# Designing a minibinder for ribosomal protein S8

The target is 30S ribosomal protein S8 from a Candidatus Aenigmatarchaeota archaeon.

Target sequence: MSRDTLGEGLTKIRNAENAGHKKCVVKGSKLLKAVLEVMQRYGYVGDLKVIESVPKLIEVELLGKINYCKAIKPRFSVGKNEFVKYEKRFLPGSDIGILIVSTSKGIMSHHEAKKLGIGGKLLAYVY

Starting binder sequence: SALEAQLAPKDRPMYDQLMRQFRRDPRGTIREYRSLVREARREGDREMYRLYSIFLRIAEARQ

Predicted starting complex, target first:
């Protein structure tokens, strides 16, 4: 693994949130942007601004709403009926925080994947 | 085993996937978990460092 843009990006965001910063700039990738969009839908981050540069960057608005976030390694497979096991491992409660999952229908929260009746691969968690 | 006894029930799903991955690719799994142990140590993630280390030692013992 020569580069881990998802893991590095989430670590930088967590550190910036803990430091009280209002913005954080991370290296962009399609995967990281999709994960951030899920986080945005759930109110963990604000506006996302793609900066078309070399390398591509994403400016992330920080809202002070993240207690913790981290990429899940390895990206464990999770069946449609197995989410609760990973909720208990990574989240402080079943209704607190989200698992972010790569599925055949896109990158989404474990709540959305459960509603669709599909599993996938675990990417990250935030709460 | 003594190593497996150190796993909490909440870690079982991850352990089961480790063993499935290991059976398919023993050398690759060990290499990956050595990298994960180093990363967890570097980041100061005590919980994941301990867990990955237990997983790695179990995999190495079975190789």
């Amino acid at each position: 693994m020569s580069r881990d843009t998802l893991g590095e990006g989430l670590t930088k965001i967590r550190n910036a949130e803990n430091a009280g910063h209002k913005k954080c700039v991370v290296k962009g990738s399609k995967l990281l942007k999709a994960v951030l969009e899920v986080m945005q839908r759930y109110g963990y981050v604000g506006d996302l601004k793609v900066i078309e540069s070399v390398p591509k960057l994403i400016e992330v608005e920080l809202l002070g709403k993240i207690n913790y976030c981290k990429a899940i390694k390895p990206r464990f497979s999770v069946g449609k009926n197995e989410f609760v096991k990973y909720e208990k491992r990574f989240l402080p409660g079943s209704d607190i925080g989200i698992l972010i999952v790569s599925t055949s229908k896109g990158i989404m929260s474990h709540h959305e994947a459960k509603k669709l009746g599909i599993g996938g691969k675990l990417l990250a968690y935030v709460y | 085993s003594a190593l497996e006894a150190q796993l909490a029930p909440k870690d079982r799903p991850m352990y089961d996937q480790l063993m499935r991955q290991f059976r398919r690719d023993p050398r690759g799994t060990i290499r990956e978990y050595r990298s994960l142990v180093r990363e967890a140590r570097r980041e100061g993630d005590r919980e994941m460092y301990r867990l990955y280390s237990i997983f790695l030692r179990i995999a190495e013992a079975r190789q």

All structures here are computed, and every binding outcome is a prediction drawn from them rather than a measurement.

## Contacts around target Arg89 and Pro74

The first variant changes Asp11 to Arg and Pro13 to Phe in helix 1 of the starting binder, which is the template until a variant outperforms it. Asp11 forms a salt bridge with target Arg89, and Pro13 rests against target Lys85 and Tyr86. The pair is predicted to be strongly deleterious, and no reliable complex emerges. Arg11 would face a like charge and Phe13 may be too bulky, so either could be responsible.

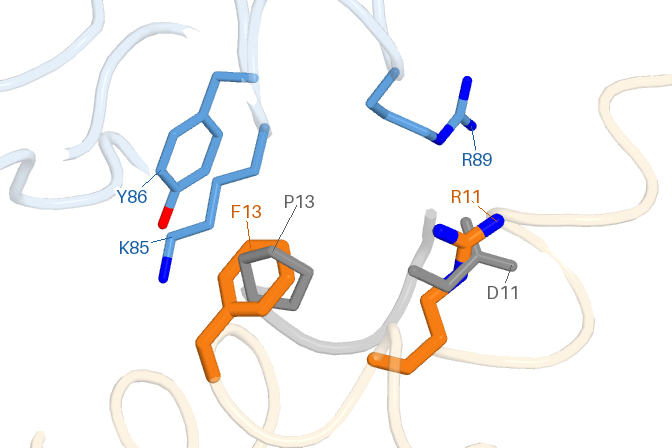
Asp11 to Arg and Pro13 to Phe near target Lys85, Tyr86 and Arg89, with old side chains in gray, new ones in orange and target residues in blue. Throughout, dashed lines are the polar contacts of just the one model drawn; the text follows the consensus of the predictions, so the two can differ.

Pro13 to Ala is combined with Glu47 to Tyr, which replaces a helix 3 residue that also bridges to target Arg89. This variant underperforms badly in silico. Ala13 only grazes target Lys85 and Tyr86, while Tyr47 lies against Arg89 and hydrogen-bonds to it. Elsewhere, binder Met14 leaves target Phe90, binder Gln17 loses its bond to target Tyr86, and the helix 2 glutamates rearrange their contacts. Thinner packing and a missing charge pair probably both contribute.

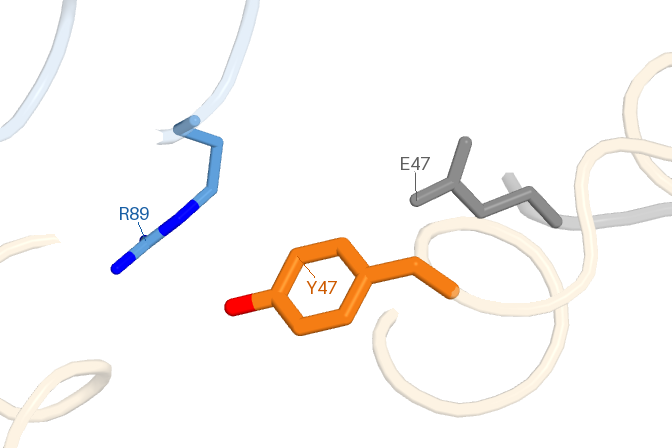
Glu47 to Tyr beside target Arg89.

Tyr33 to Ile alters a helix 2 residue that sits against target Pro74. The edit is predicted to be neutral, and the template keeps Tyr33. Ile33 makes no consistent contact with the target, which suggests that the ring's contact with Pro74 adds little.

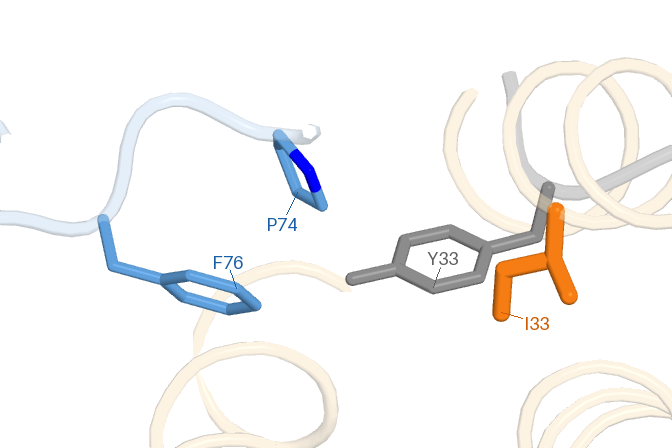
Tyr33 to Ile near target Pro74 and Phe76.

Gln17 to Asn comes with Tyr52 to Trp. Gln17, in helix 1, lies against target Phe76 and Ser77 and hydrogen-bonds to the Ser77 backbone and to Tyr86. Tyr52, in helix 3, hydrogen-bonds to the backbone of target Lys73. Together the edits are predicted to be highly deleterious, leaving the binder's placement uncertain. The shorter Asn may not reach its partners, and Trp lacks the tyrosine hydroxyl.

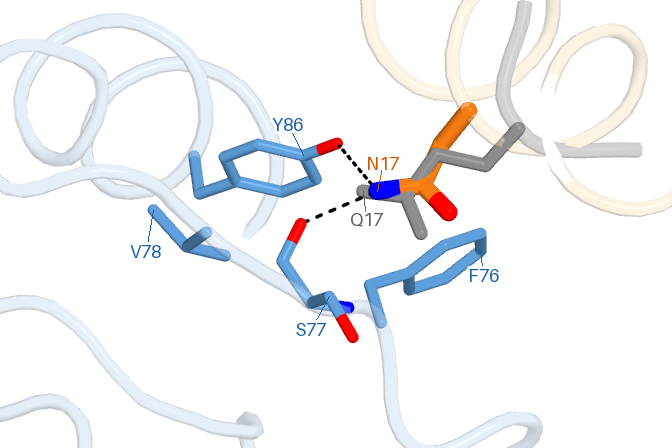
Gln17 to Asn among target Phe76, Ser77, Val78 and Tyr86.

## The region of target Lys70 and Lys73

Asp11 to Ser and Asp45 to Gln replace the acids paired with target Arg89 and Lys70, respectively; Asp45 is in the loop between binder helices 2 and 3. In silico, the variant underperforms by a wide margin and has no dependable docked structure. Losing negative charge opposite a basic surface is a plausible cause, though the two edits cannot be separated.

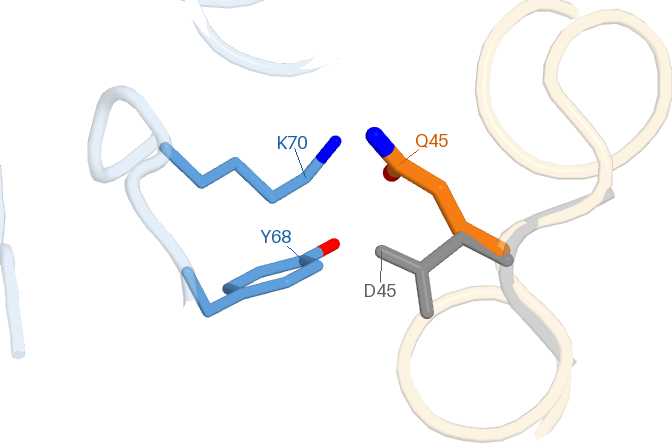
Asp45 to Gln near target Tyr68 and Lys70, with the variant laid onto the template's pose.

Glu39 to Gln is tested alone. This helix 2 glutamate leans on target Lys73 and forms a salt bridge with it, but also lies near the like charge of target Asp4. The edit is predicted to be deleterious. Gln39 retains a hydrogen bond to Lys73, so the attraction to the lysine seems to be worth more than relief from Asp4.

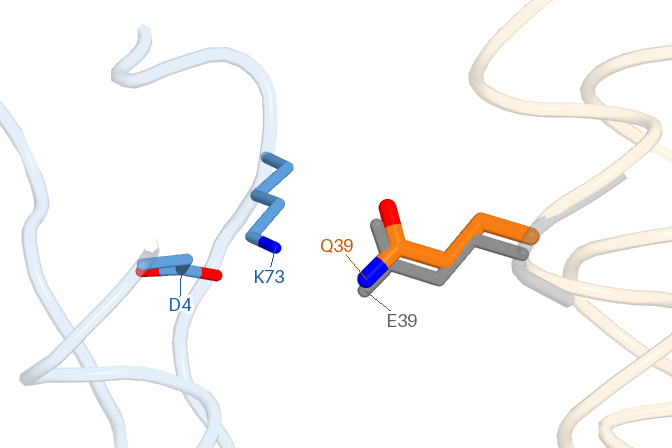
Glu39 to Gln near target Asp4 and Lys73.

Leu36 to Ala shortens another helix 2 side chain that presses against target Lys73. The result is severe underperformance in silico, with no trustworthy binding mode. Leucine likely supplies a nonpolar surface for the hydrocarbon part of the lysine, which a methyl group cannot match. It may also support the binder's own fold.

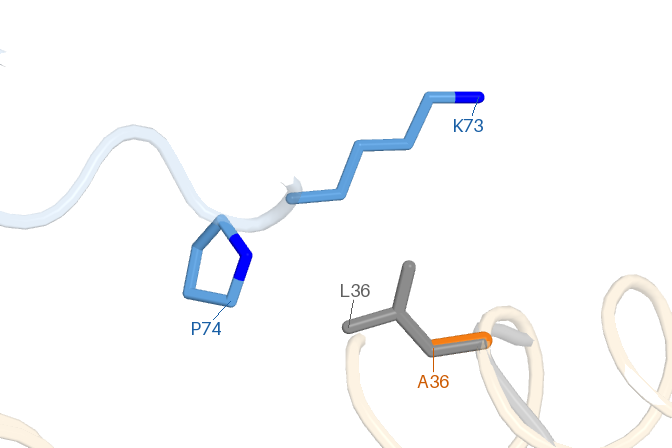
Leu36 to Ala near target Lys73 and Pro74, with the variant superposed on the template's pose.

## The Phe76 and Ser77 loop and the target's basic residues

Gln17 to Leu is paired with Asp45 to Met. The glutamine hydrogen-bonds to target Ser77 and Tyr86, and the aspartate bridges to target Lys70. The combination is predicted to be strongly deleterious, and the complex cannot be modelled with confidence. Neither hydrophobic replacement can reproduce those polar interactions, which may explain the loss.

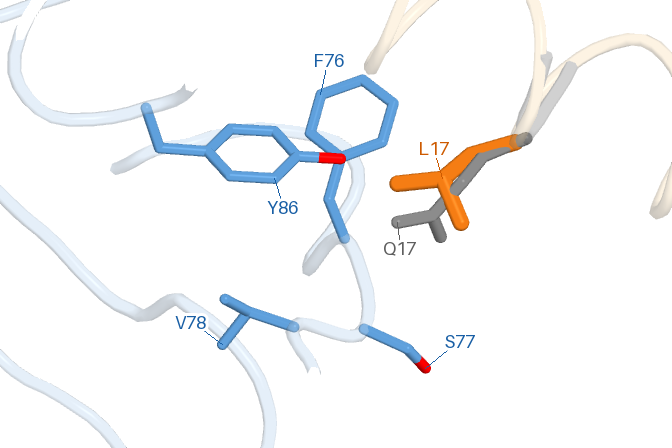
Gln17 to Leu by target Phe76, Ser77, Val78 and Tyr86, with the variant overlaid on the template's pose.

Gln17 to Trp and Glu47 to Arg change the residue against target Phe76 and Ser77 and a salt-bridge partner of target Arg89. This pair underperforms heavily in silico and yields no convincing pose. Trp17 may crowd the target loop, and Arg47 would be expected to repel Arg89.

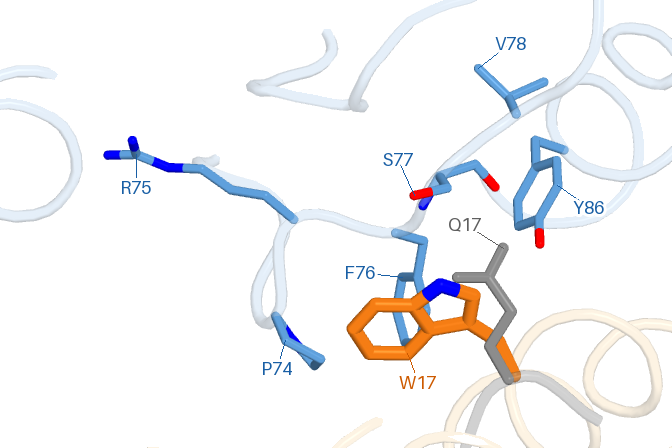
Gln17 to Trp near target residues Pro74 through Val78 and Tyr86, with the variant placed on the template's pose.

## The margins of the interface and target Arg89

Leu18 to Met and Leu51 to Val affect helices 1 and 3. Leu18 has no lasting contact with the target, and Leu51 only brushes target Arg89. The variant outperforms in silico and becomes the template, carrying both edits forward. Met18 and Val51 touch the target no more than the leucines do, so the contacts do not explain the gain. Altered packing within the binder is one possibility, and neither edit can be credited alone.

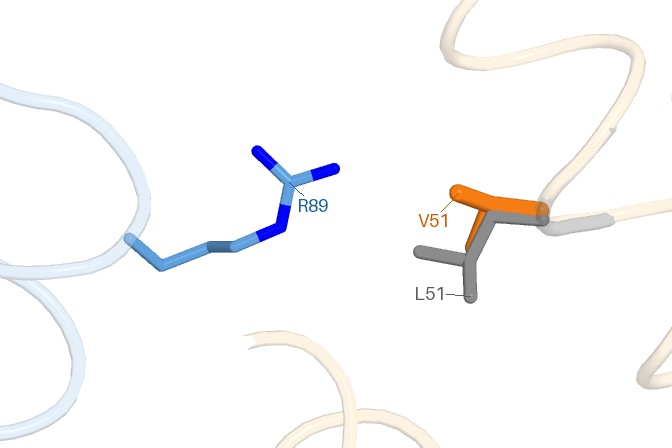
Leu51 to Val near target Arg89.

Ser35 to Gly changes a helix 2 position with no regular target partner. The prediction is neutral, and Ser35 stays. Gly35 has no partner either, and although glycine tends to loosen helices, no such cost is apparent here.

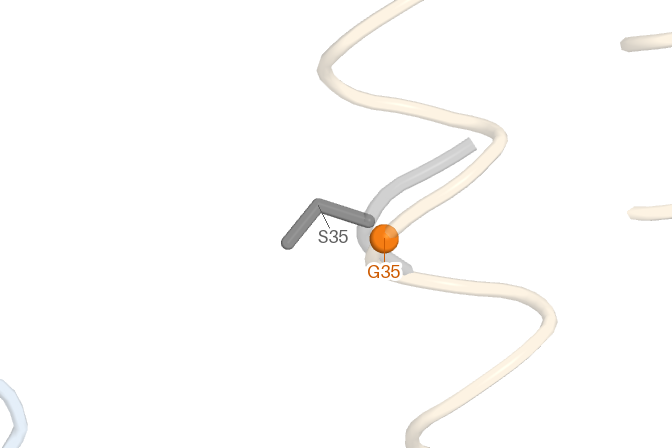
Ser35 to Gly, with no target residue close enough to be drawn.

Glu47 to Asp shortens the helix 3 acid paired with target Arg89. It is predicted to be beneficial, so Asp47 joins Met18 and Val51 in the template. The salt bridge remains. Aspartate has one fewer rotatable bond and may hold the charge in a better position, although the contacts themselves show no difference.

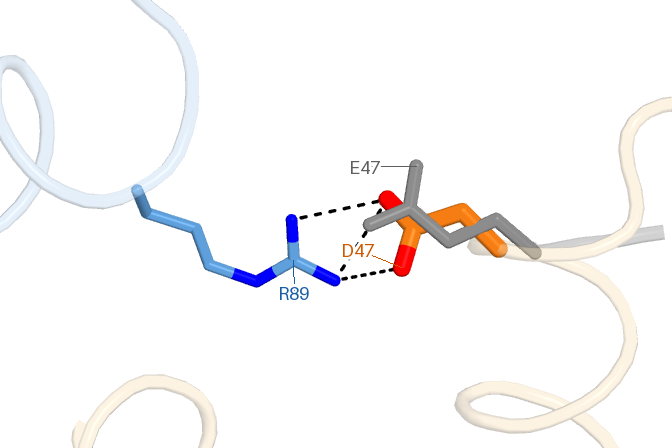
Glu47 to Asp beside target Arg89.

## The helix 2 to helix 3 turn and the target's lysines

Asp45 to Glu is accompanied by Met48 to Val. In this template, Asp45 both nestles against target Lys70 and bridges to it, while Met48 in helix 3 skims target Arg89 and Phe90. The variant underperforms sharply in silico. Glu45 still touches Lys70 but exchanges the salt bridge for a hydrogen bond to target Tyr68. Val48 loses touch with the target, and binder Glu39 no longer rests on target Lys73. The longer acid may overshoot its partner, but the smaller residue at 48 could matter as well.

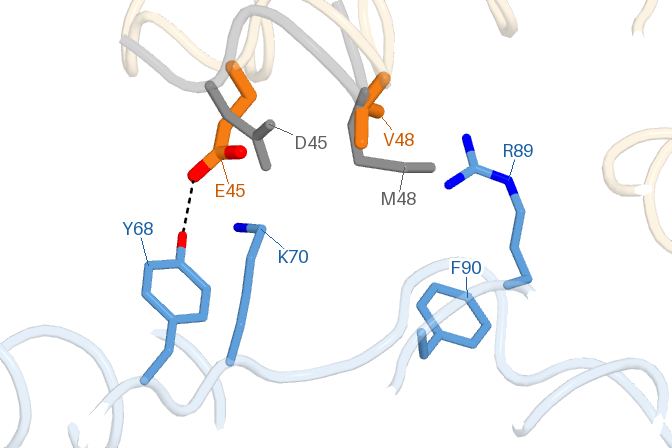
Asp45 to Glu and Met48 to Val near target Tyr68, Lys70, Arg89 and Phe90.

Tyr33 to Phe and Glu43 to Ile both fall in helix 2, where the tyrosine contacts target Pro74 and the glutamate bridges to target Lys70. They are predicted to be highly deleterious together. Phe33 keeps the Pro74 contact, whereas Ile43 hardly reaches Lys70. Binder Leu36 gains contact with Pro74, and binder Glu39 loses its packing against target Lys73. Since position 33 tolerated Ile in the earlier template, the lost Glu43 salt bridge is the likelier cause.

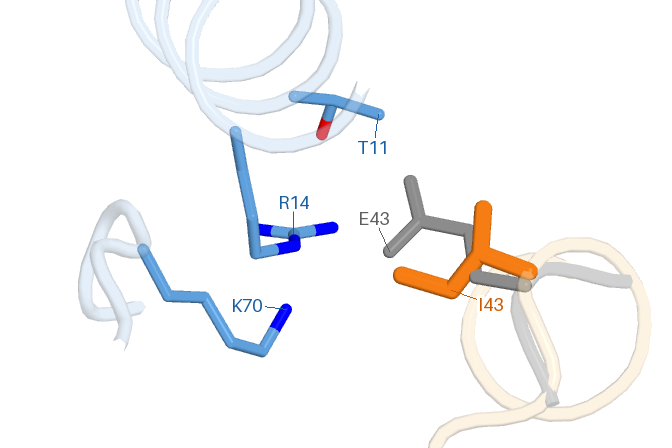
Glu43 to Ile near target Thr11, Arg14 and Lys70.

Tyr52 to Ile replaces the helix 3 residue that hydrogen-bonds to the backbone of target Lys73. On its own, this edit underperforms by a large margin in silico. Ile52 merely grazes target Pro74, and new contact between binder Leu36 and that proline does not compensate. The position probably needs tyrosine's reach and hydroxyl, consistent with the earlier variant containing Trp52.

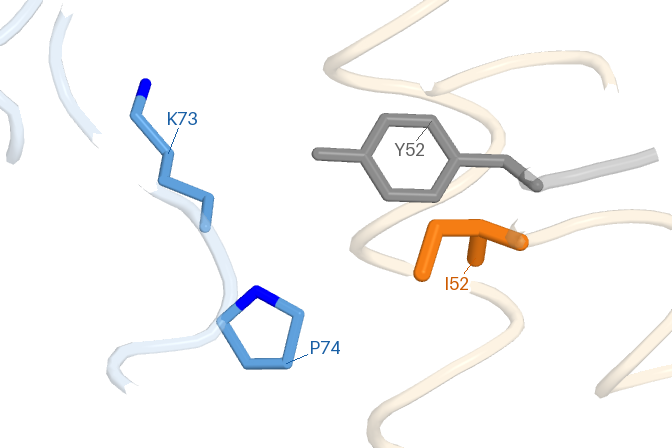
Tyr52 to Ile near target Lys73 and Pro74.

## Target Arg89, Phe90 and the adjacent loop

Asp47 to Gln puts a neutral amide in place of the acid bridging to target Arg89. A deleterious effect is predicted. Gln47 still hydrogen-bonds to the arginine, but this appears to be a weaker substitute for a charge pair, as it was at binder position 39.

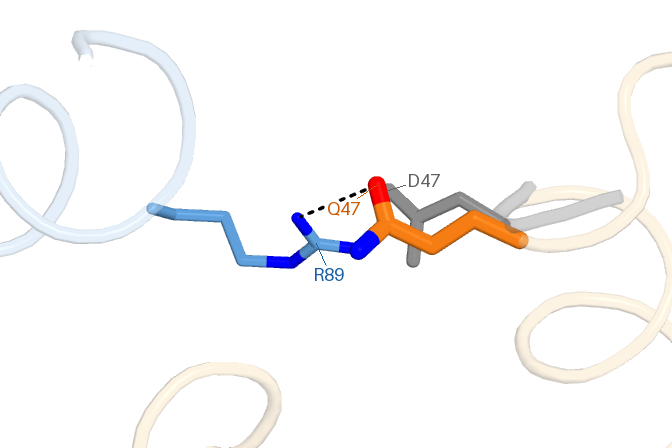
Asp47 to Gln beside target Arg89.

Glu39 to Thr and Asp47 to Met replace the acids paired with target Lys73 and Arg89. In silico, this variant underperforms severely. Thr39 makes no stable target contact, binder Leu36 comes away from Lys73, and Met47 settles against target Arg89 and Phe90. The added nonpolar contact apparently cannot repay the lost salt bridges, in keeping with the single Gln edits at both positions.

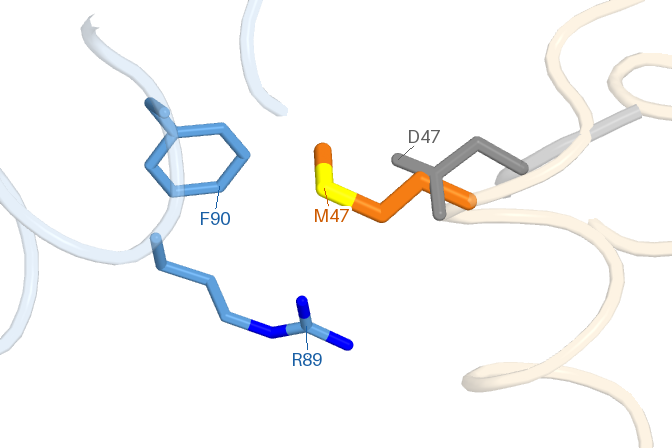
Asp47 to Met near target Arg89 and Phe90.

Gln17 to Tyr and Leu36 to Trp enlarge the residue that bonds to target Ser77 and Tyr86 and the one that rests on target Lys73. The pair is predicted to be strongly deleterious. Tyr17 lies against target Pro74, Phe76 and Ser77 without the glutamine's hydrogen bonds, and Trp36 spans Lys73 and Pro74. Binder Glu43 gains a salt bridge to target Arg14, but binder Met14, Tyr33 and Glu39 lose packing on target Phe90, Pro74 and Lys73, respectively. The larger rings seem to displace their neighbors.

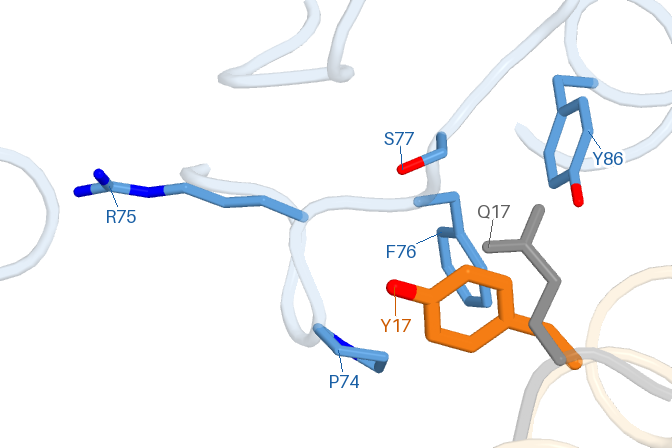
Gln17 to Tyr near target Pro74, Arg75, Phe76, Ser77 and Tyr86.

## The interface as a whole

The best design carries Leu18 to Met, Leu51 to Val and Glu47 to Asp. It far outperforms the starting binder in silico, and its interface is predicted with confidence.

Final binder sequence: SALEAQLAPKDRPMYDQMMRQFRRDPRGTIREYRSLVREARREGDRDMYRVYSIFLRIAEARQ

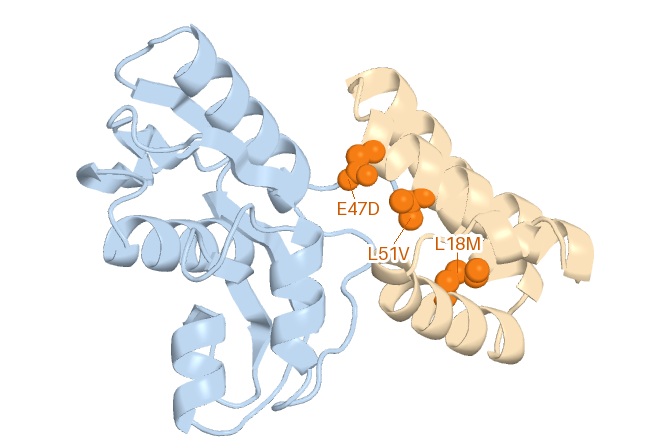
The final complex, with the target in pale blue, the binder in pale orange and side chains that differ from the start as orange spheres.

The predictions favor a binder that meets the target's basic residues with acids. Target Arg89 pairs with binder Asp11 and Asp47, target Lys73 with binder Glu39, and target Lys70 with binder Glu43 and Asp45. The evidence is clearest at 39 and 47, where single edits to Gln underperform, and at 47 Asp is preferred to Glu. The other acids are tested only in paired edits.

Around the target loop from Lys73 to Ser77, the models favor Leu at binder position 36 for packing and Tyr at 52 for a backbone hydrogen bond. Gln17 also looks worth keeping for its bonds to target Ser77 and Tyr86, although it is never edited alone. Binder Pro13 and Met14 cover target Lys85, Tyr86, Phe76 and Phe90, but their individual contributions are untested. Binder positions 33 and 35 show some tolerance, and Met18 with Val51 is favored despite minimal target contact.

The predictions argue against neutralizing or reversing the interface acids, trimming Leu36 to Ala, and giving up well-placed hydrogen bonds for hydrophobic bulk.